# Antibody mutations against a ribbon-helix-helix protein

The target is a ribbon-helix-helix domain-containing protein from Alphaproteobacteria.

Target sequence: MSGPSASSTVLKRSLTIRGHRTSISLEEPFWRELQAIASGRGLPLARLVADLDAHRADGTNLSSLLRIFVLEAALERAGTDPDAATRGGDAPPPLAD

Starting antibody Fv, with VH and VL each numbered sequentially: VH: EVQLVQSGAEVKKPGASVKVSCKASGYTFTRYKIHWVRQAPGQGLEWIGYINLQIDHTTYRRKFQGRVTMTADTSTSTVYMELSSLRSEDTAVYYCARGRGGGPSASAMDYWGQGTLVTVSS VL: DVQVTQSPSSLSASVGDRVTITCRSSQSLSYNDGHTYLSWYLHKPGKAPQLLIYEASNRASGVPDRFSGSGSGTDFTLTISSLQPEDFATYYCQQALITPYTFGQGTKVEIK

Predicted structure:
């Protein structure tokens, strides 16, 4: 049966987090990005998720935490910082030592 | 010129709360993270957390979870860090710092406030 | 948590000396986007910390060229090529790969 596009479909996957199996539901683009971030950092996905979960506020949904993490990562990669480009330039004259 | 100016020193009793302010100027306030870092006497630097002003999201180091709250007032370009249930171990100089923007190094801290000494004693 | 460990904890040197400080991470700080998530800071008593190096090797704006950073993966070095009187300070490395962000224990540089 054809449903919403694969990118909007929530996928449920189990990971072992700190010795316990945890079920996580995310849309495929968030899963792909989490996997890419873990791979780029040289971490198993479960380790990345465990590290993020370790400072999760009580009562906060883990899937929501992971979506926010992915959003922050995407914004950082996409960021052009106009203030950085105008912030004294790269090379004001060196101060006398 | 980027500046972060913090509120003055505080003396508190154990069990109280402290709220430190950090007023930013010279840049687009809502485009950067603001980190909080502390240094207890004789100790190194300890990261507490950050507020991501672009999306109104906070992240705290686990040991501070439940005791720390970071908020911002965009009309005054000011970030606040409140630490509750103070203990003598919370005596430290508290710094706010701007995360470097514009890409993957956004969490390097390029501009820092002058520091706020918080002393917790009976 | 990612741990970063500095060596030495302190050192004494004369003006003009070359000084090296090392930082070792408990896991790689290199990302497959070509970036390395390690920074170096200078901290003098009574003053705010100052960013010296970001992404392992890039000098921050206004930092003298006697300061350089190198390394990749887990092993990093800060070098001061010719120590000046104003370089008396404590130096910290910091990882920014994943929260909680963590600092090394610090290296105190004392000038004779």
């Amino acid at each position: 049966m054809s449903g919403p596009s694969a990118s909007s479909t929530v996928l449920k996957r189990s990971l072992t987090i700190r010795g316990h199996r945890t079920s996580i539901s995310l849309e495929e683009p968030f899963w792909r990005e989490l996997q890419a971030i873990a791979s780029g950092r040289g971490l198993p996905l479960a380790r990345l998720v465990a590290d993020l979960d370790a400072h999760r506020a009580d009562g906060t949904n883990l899937s929501s935490l992971l979506r926010i993490f992915v959003l922050e990562a995407a914004l950082e990669r996409a960021g052009t910082d106009p203030d950085a480009a105008t912030r004294g330039g790269d090379a004001p004259p060196p101060l006398a030592d | 010129e980027v500046q972060l100016v913090q509120s003055g020193a505080e003396v508190k009793k154990p069990g109280a709360s402290v709220k430190v302010s950090c007023k930013a100027s010279g840049y687009t306030f809502t485009r950067y993270k603001i980190h909080w870092v502390r240094q207890a006497p004789g100790q190194g630097l300890e990261w507490i957390g950050y507020i991501n002003l672009q999306i109104d999201h906070t992240t705290y180091r686990r040991k501070f979870q439940g005791r720390v709250t970071m908020t911002a007032d965009t009309s005054t370009s000011t970030v606040y860090m409140e630490l509750s249930s103070l203990r003598s171990e919370d005596t430290a100089v508290y710094y706010c710092a701007r995360g470097r923007g514009g890409g993957p190094s956004a969490s390097a801290m390029d501009y820092w406030g002058q520091g706020t000494l918080v002393t917790v004693s009976s | 948590d990612v741990q970063v460990t500095q060596s030495p904890s302190s050192l004494s040197a004369s003006v003009g000396d070359r000084v090296t400080i090392t930082c070792r991470s408990s896991q790689s700080l290199s990302y497959n986007d070509g970036h390395t998530y390690l920074s170096w800071y200078l901290h003098k008593p009574g003053k705010a910390p100052q960013l010296l190096i970001y992404e392992a090797s890039n000098r921050a704006s206004g930092v003298p060229d006697r300061f350089s950073g190198s390394g990749s993966g887990t092993d990093f070095t800060l070098t001061i090529s010719s120590l000046q009187p104003e370089d008396f300070a404590t130096y910290y490395c910091q990882q920014a790969l994943i929260t909680p962000y963590t600092f090394g224990q610090g290296t105190k540089v004392e000038i004779k």

All structures and outcomes here are computed predictions, and none has been tested in the laboratory.

## Trial 1

What does leucine in place of VL Ile98, in CDR-L3, do to the complex?

Predicted binding is about the same, so the starting design remains the running best. Isoleucine rests against target Asp51, and leucine also reaches Leu52, while VH Tyr32 loses target Asp83. The two hydrophobic isomers appear to suit this helix about equally.

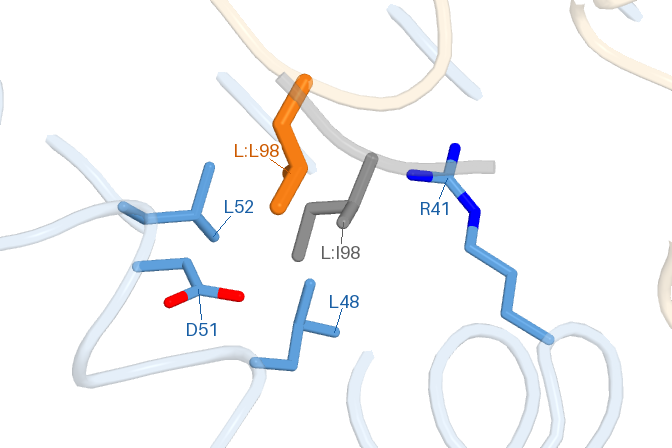
Leucine (orange) in place of VL Ile98 (gray), with target Arg41, Leu48, Asp51 and Leu52 in blue. Only one of the repeated predictions is pictured each time, with dashes for its possible hydrogen bonds; the text follows the consensus of the predictions, so the two can differ.

## Trial 2

How does isoleucine in place of VH Asn52, in CDR-H2, fare?

It is predicted to destabilize the complex and is dropped. Asparagine hydrogen-bonds to target Glu72, which an isoleucine side chain cannot do. The variant cannot be placed reliably on the target, so the loss of that bond is only a likely explanation.

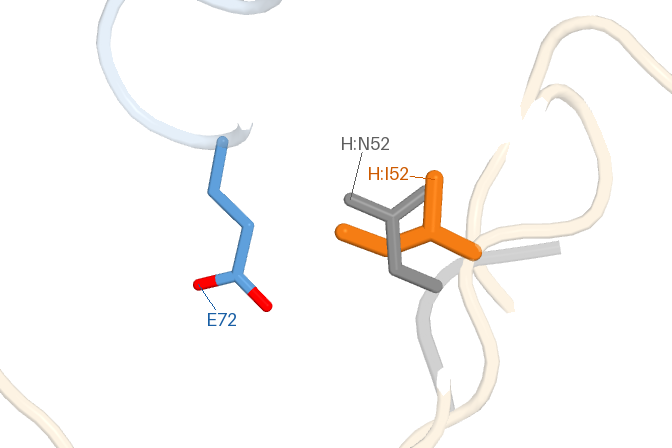
Isoleucine in place of VH Asn52, with target Glu72.

## Trial 3

What follows from asparagine in place of VH Thr28, in CDR-H1?

The variant comes out level in the prediction and is not kept. Neither residue touches the target consistently. The antibody shifts, bringing VH Gln54 against target Leu75 and parting VH Tyr32 from target Asp83, apparently an even exchange.

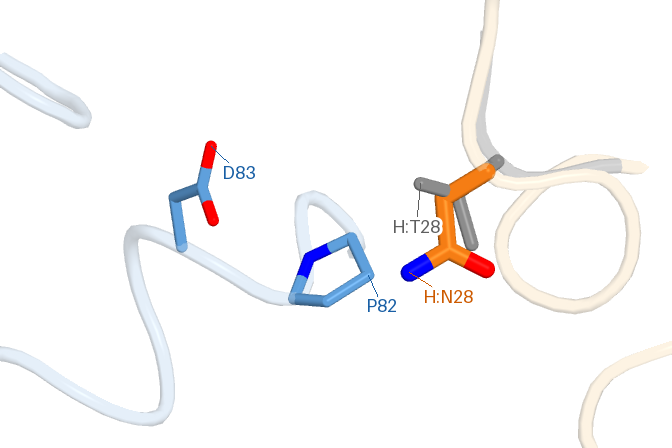
Asparagine in place of VH Thr28, with target Pro82 and Asp83.

## Trial 4

What is the effect of tyrosine in place of VL Leu97, in CDR-L3?

The mutation is predicted to boost binding and enters the running best. Leucine lies against target Arg41 and hydrogen-bonds to it through the backbone. Tyrosine keeps the packing without that bond, and its flat ring may be a better partner for arginine's guanidinium group. The pose also moves: VL Asp33 gains a backbone hydrogen bond with target Gly40, while VL Tyr31 loses Gly40 and VH Tyr32 loses target Asp83.

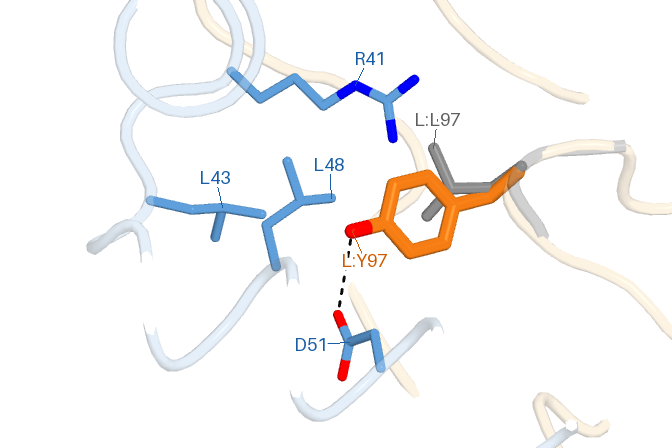
Tyrosine in place of VL Leu97, with target Arg41, Leu43, Leu48 and Asp51 and the old binder overlaid on the new pose.

## Trial 5

How does threonine in place of VL Tyr97, at the same position, compare?

It comes out far behind in the prediction, and tyrosine stays. The model finds no dependable arrangement for this complex, so the new contacts are unknown. Threonine is plausibly too short to cover target Arg41 as tyrosine or leucine does.

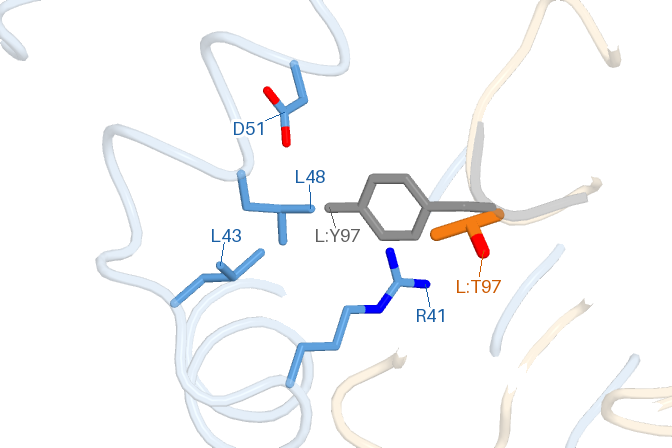
Threonine in place of VL Tyr97, overlaid on the earlier pose, with target Arg41, Leu43, Leu48 and Asp51.

## Trial 6

What happens with serine in place of VH Arg100, in CDR-H3?

Predicted binding holds steady, and arginine is retained. It only grazes Pro93 and Leu95 in the target's tail, so little seems to be lost when serine makes no lasting contact. In the shifted pose, VL Asp1 and Ile98 meet target His55.

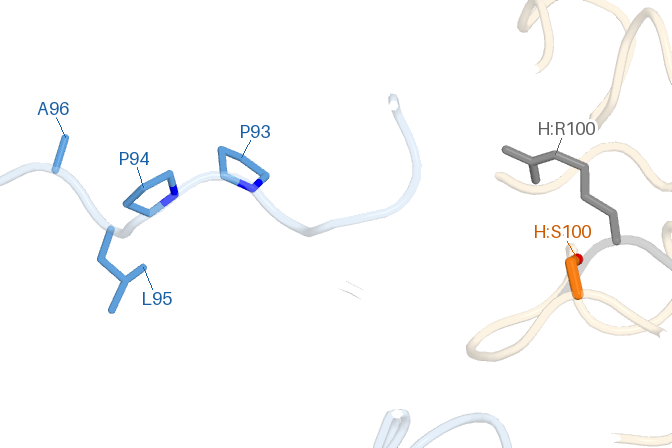
Serine in place of VH Arg100, with target Pro93, Pro94, Leu95 and Ala96.

## Trial 7

Where does aspartate in place of VL Tyr31, in CDR-L1, leave the design?

It is expected to bind about as well, and the running best stands. Both residues lean on target Arg41, with no salt bridge appearing despite aspartate's complementary charge. As the pose adjusts, VL Asn32 gains a hydrogen bond to the target backbone at Ser39, while VH Arg62 and VL Asp33 lose theirs at Ala54 and Gly40.

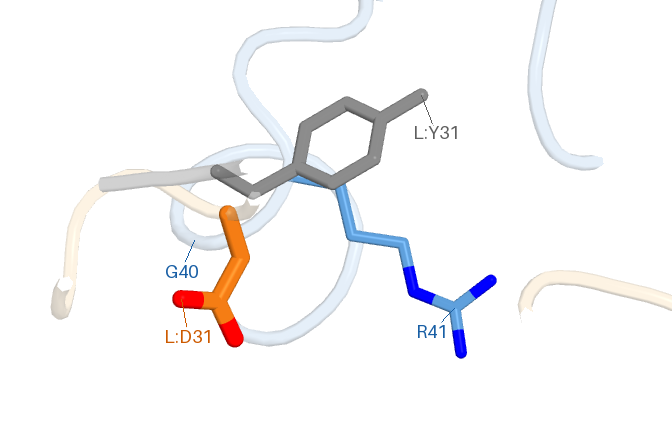
Aspartate in place of VL Tyr31, with target Gly40 and Arg41 and the old binder overlaid on the new pose.

## Trial 8

What does tyrosine in place of VL Asn32, also in CDR-L1, do?

Predicted stability is essentially unchanged, so asparagine stays. The pose moves and the packing against target Gly40 disappears, but the hydrogen bond between the two backbones survives. Such a bond needs no particular side chain, which may explain the tolerance.

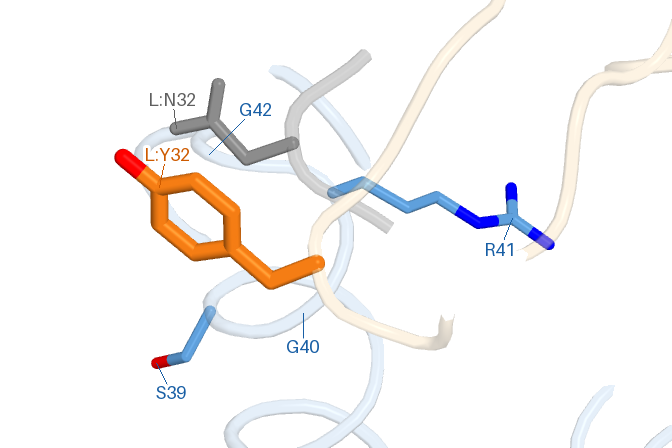
Tyrosine in place of VL Asn32, with target Ser39, Gly40, Arg41 and Gly42.

## Trial 9

How does the design respond to arginine in place of VH Tyr27, in CDR-H1?

It roughly ties with the running best in the prediction and is set aside. Neither side chain steadily engages the target, probably why so large a chemical change matters so little. A shift in pose brings VH Arg62 against target His55.

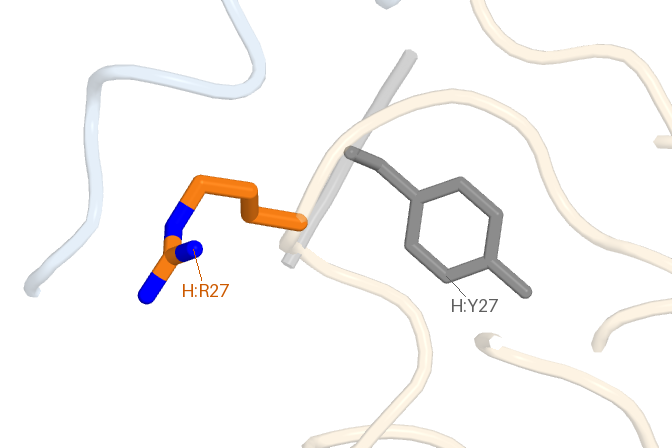
Arginine in place of VH Tyr27, with the old binder overlaid on the new pose and no target residue near enough to draw.

## Trial 10

What comes of leucine in place of VL Pro100, in CDR-L3?

This mutation is predicted to stabilize the complex and is carried forward. Both residues touch target His55, but the antibody settles differently. VH Arg100 now meets target Pro82 and forms a salt bridge with Asp83, while VL Tyr97 moves from target Arg41 to Asp51. Releasing proline's backbone constraint while keeping a nonpolar side chain may allow this rearrangement.

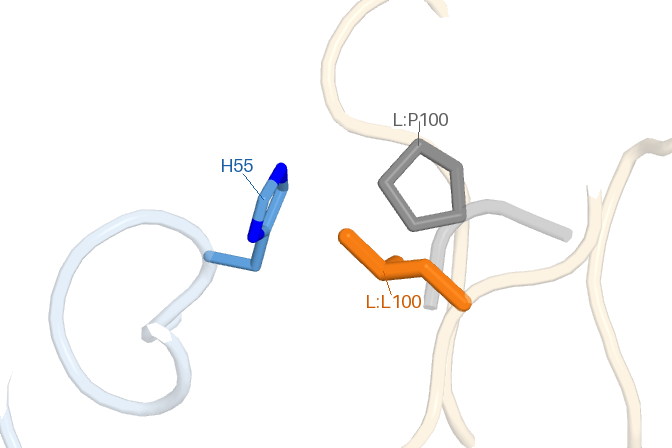
Leucine in place of VL Pro100, with target His55 and the old binder overlaid on the new pose.

## Trial 11

What happens with proline in place of VL Asp33 in CDR-L1, together with glutamate in place of VL Tyr97 and aspartate in place of VL Leu100 in CDR-L3?

The variant is expected to be a far weaker binder and is discarded. Proline, which has no backbone NH, loses the hydrogen bond with target Gly40. Glutamate forms a salt bridge with target Arg41 but gives up tyrosine's packing and hydrogen bond with Asp51, and aspartate loses target His55. In the altered pose, VH Arg100 and Ala106 lose target Pro82, Asp83 and Glu76, although VH Tyr32 bonds to Asp81.

New acids near target Asp51 may be unfavorable, but no single mutation can be blamed.

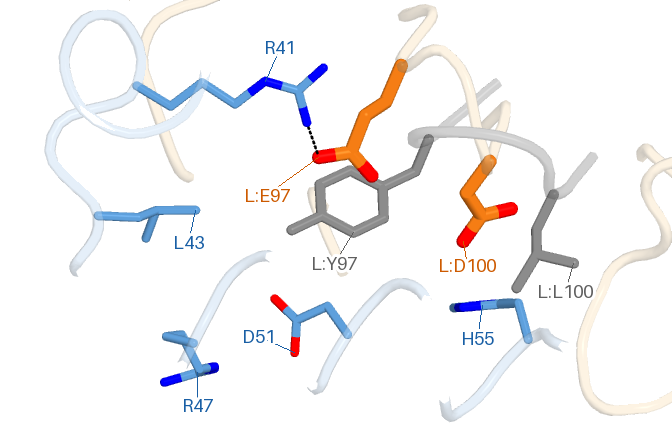
Glutamate in place of VL Tyr97 and aspartate in place of VL Leu100, with target Arg41, Asp51 and His55 among the residues drawn.

## Trial 12

What happens with arginine in place of VH Ala106 in CDR-H3, glycine in place of VL Ala56 in CDR-L2 and leucine in place of VL Ile98 in CDR-L3?

The combination comes out ahead in the prediction and becomes the running best. Arginine keeps alanine's contact with target Glu76 and adds a hydrogen bond to its backbone, while VH Gly103 loses its own bond there. VL position 56 has no stable contact before or after. Leucine occupies the same patch as isoleucine: target Leu48, Asp51, Leu52 and Phe69.

A long, positive side chain beside a glutamate is a plausible source of the gain, especially as the leucine alone is neutral in trial 1, but no variant isolates it.

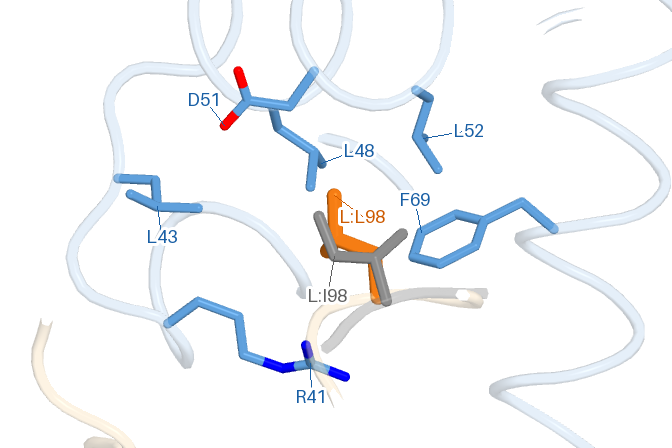
Leucine in place of VL Ile98, with target Leu48, Asp51, Leu52 and Phe69 among the residues drawn.

## Trial 13

How do glycine in place of VH Arg31 in CDR-H1, aspartate in place of VL Tyr31 in CDR-L1 and proline in place of VL Leu100 in CDR-L3 fare together?

They are predicted to diminish binding, and none is kept. Glycine only brushes target Pro82, where arginine rests, and aspartate retains little of tyrosine's contact with target Arg41. Proline still touches target His55. The shifted antibody loses contacts with target Leu43, Arg47 and Leu75 and gains others with Arg41 and Asp83. Trial 10 makes proline a suspect, though the three effects cannot be separated.

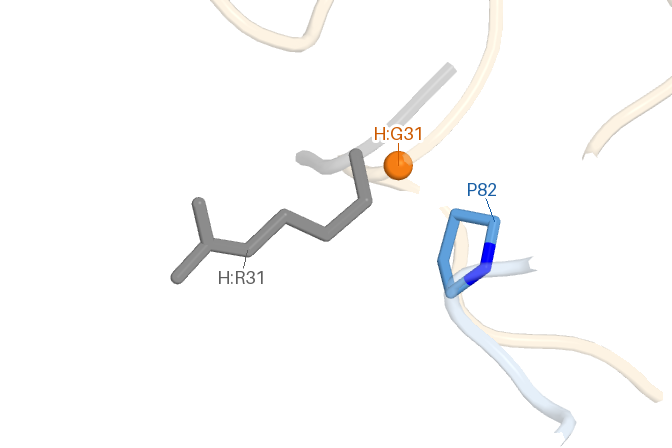
Glycine in place of VH Arg31, with target Pro82.

## Trial 14

What is the effect of glycine in place of VH Ser105, in CDR-H3?

The prediction shows no real difference, so serine remains. Serine has no consistent partner, and glycine merely skims target Leu95, which VL Tyr54 also meets in the new pose. As in trial 6, contacts with the target's tail seem to count for little.

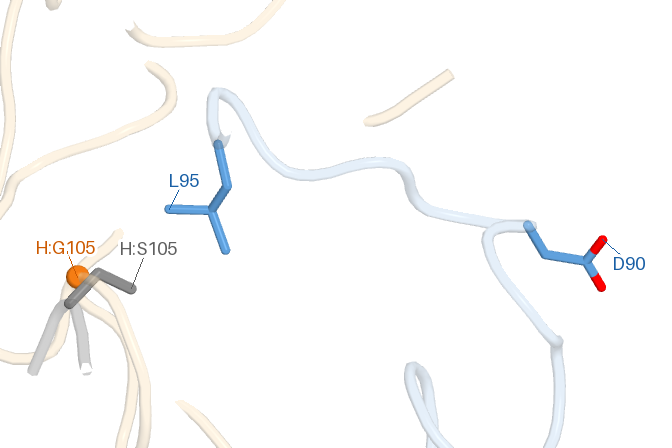
Glycine in place of VH Ser105, with target Asp90 and Leu95.

## Trial 15

How does tyrosine in place of VL Leu98, in CDR-L3, compare?

The variant is expected to be a weaker binder, and leucine stays. Tyrosine keeps target Leu48 and Phe69 and reaches Arg41, but loses Asp51 and Leu52. The pose shifts, costing VH Gln54 its contact with target Leu75 and VH Arg106 its hydrogen bond to Glu76. The ring may be too bulky or polar for a largely hydrophobic patch that accepts leucine and isoleucine.

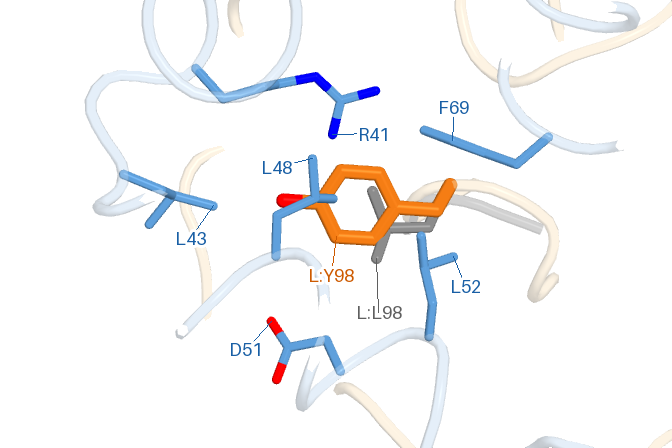
Tyrosine in place of VL Leu98, with target Arg41, Leu43, Leu48, Asp51, Leu52 and Phe69.

## Trial 16

What follows from valine in place of VL Leu100, in CDR-L3?

Predicted binding is comparable, and the running best keeps leucine. Both sit against target His55, suggesting that either aliphatic side chain will serve. With a shift in pose, VH Gly103 takes over from VH Arg106 in bonding to the backbone of target Glu76, and VL Tyr37 and Tyr97 gain contacts with target Arg41.

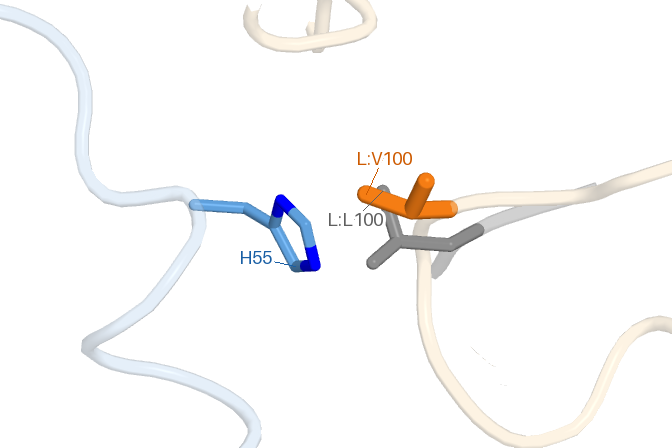
Valine in place of VL Leu100, with target His55.

## Trial 17

What does arginine in place of VH Gln54, in CDR-H2, do?

It comes out about even in the prediction and is not adopted. Arginine preserves glutamine's contact with target Leu75 and adds a hydrogen bond to the backbone of Gly79. The pose moves, and VH Arg62 and Arg106 lose their bonds to the target backbone at Arg56 and Glu76, perhaps cancelling the gain.

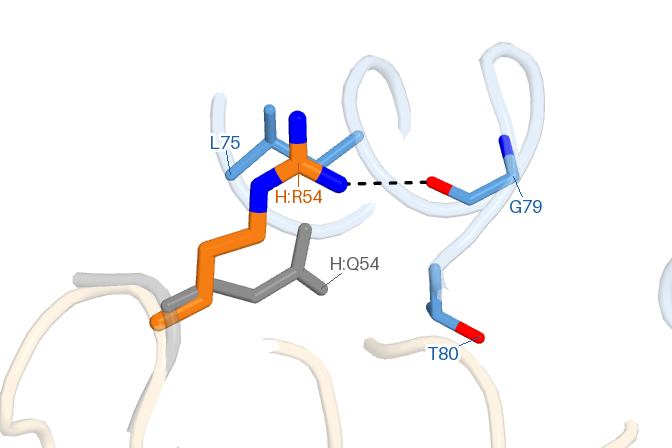
Arginine in place of VH Gln54, with target Leu75, Gly79 and Thr80.

## The overall best design

The design from trial 12 is the overall best, far ahead of the start in the prediction, with an interface modelled at moderate confidence. Its mutations give it VH Arg106 and VL Gly56, Tyr97, Leu98 and Leu100.

Final sequence: VH: EVQLVQSGAEVKKPGASVKVSCKASGYTFTRYKIHWVRQAPGQGLEWIGYINLQIDHTTYRRKFQGRVTMTADTSTSTVYMELSSLRSEDTAVYYCARGRGGGPSRSAMDYWGQGTLVTVSS VL: DVQVTQSPSSLSASVGDRVTITCRSSQSLSYNDGHTYLSWYLHKPGKAPQLLIYEGSNRASGVPDRFSGSGSGTDFTLTISSLQPEDFATYYCQQAYLTLYTFGQGTKVEIK

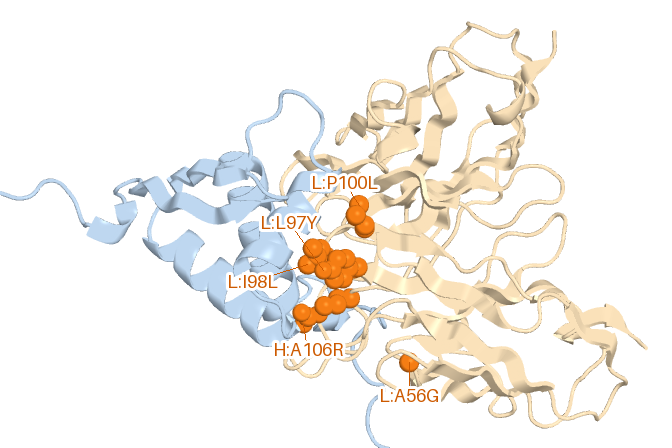
The final complex, with the target pale blue, the binder pale orange and side chains that differ from the start as orange spheres.

## What this target wants from a binder

The clearest predicted preferences lie in CDR-L3. The predictions favor tyrosine at VL 97, against target Leu43 and Asp51; leucine or isoleucine at VL 98, against target Leu48, Leu52 and Phe69; and leucine or valine at VL 100, beside target His55. CDR-L1 holds target Ser39 and Gly40 largely through backbone hydrogen bonds and tolerates the single mutations tried there.

In VH, the predictions favor hydrogen-bond donors and positive charges facing the target's glutamates. Tyr50 and Asn52 meet target Glu72, while Lys33 and Arg106 meet target Glu76, though only Asn52 is tested on its own.

They disfavor isoleucine at VH 52, a short side chain such as threonine at VL 97, a bulky tyrosine at VL 98 and proline at VL 100. Acids at VL 97 and 100 combined with proline at VL 33 are also predicted to diminish binding sharply, despite a new salt bridge.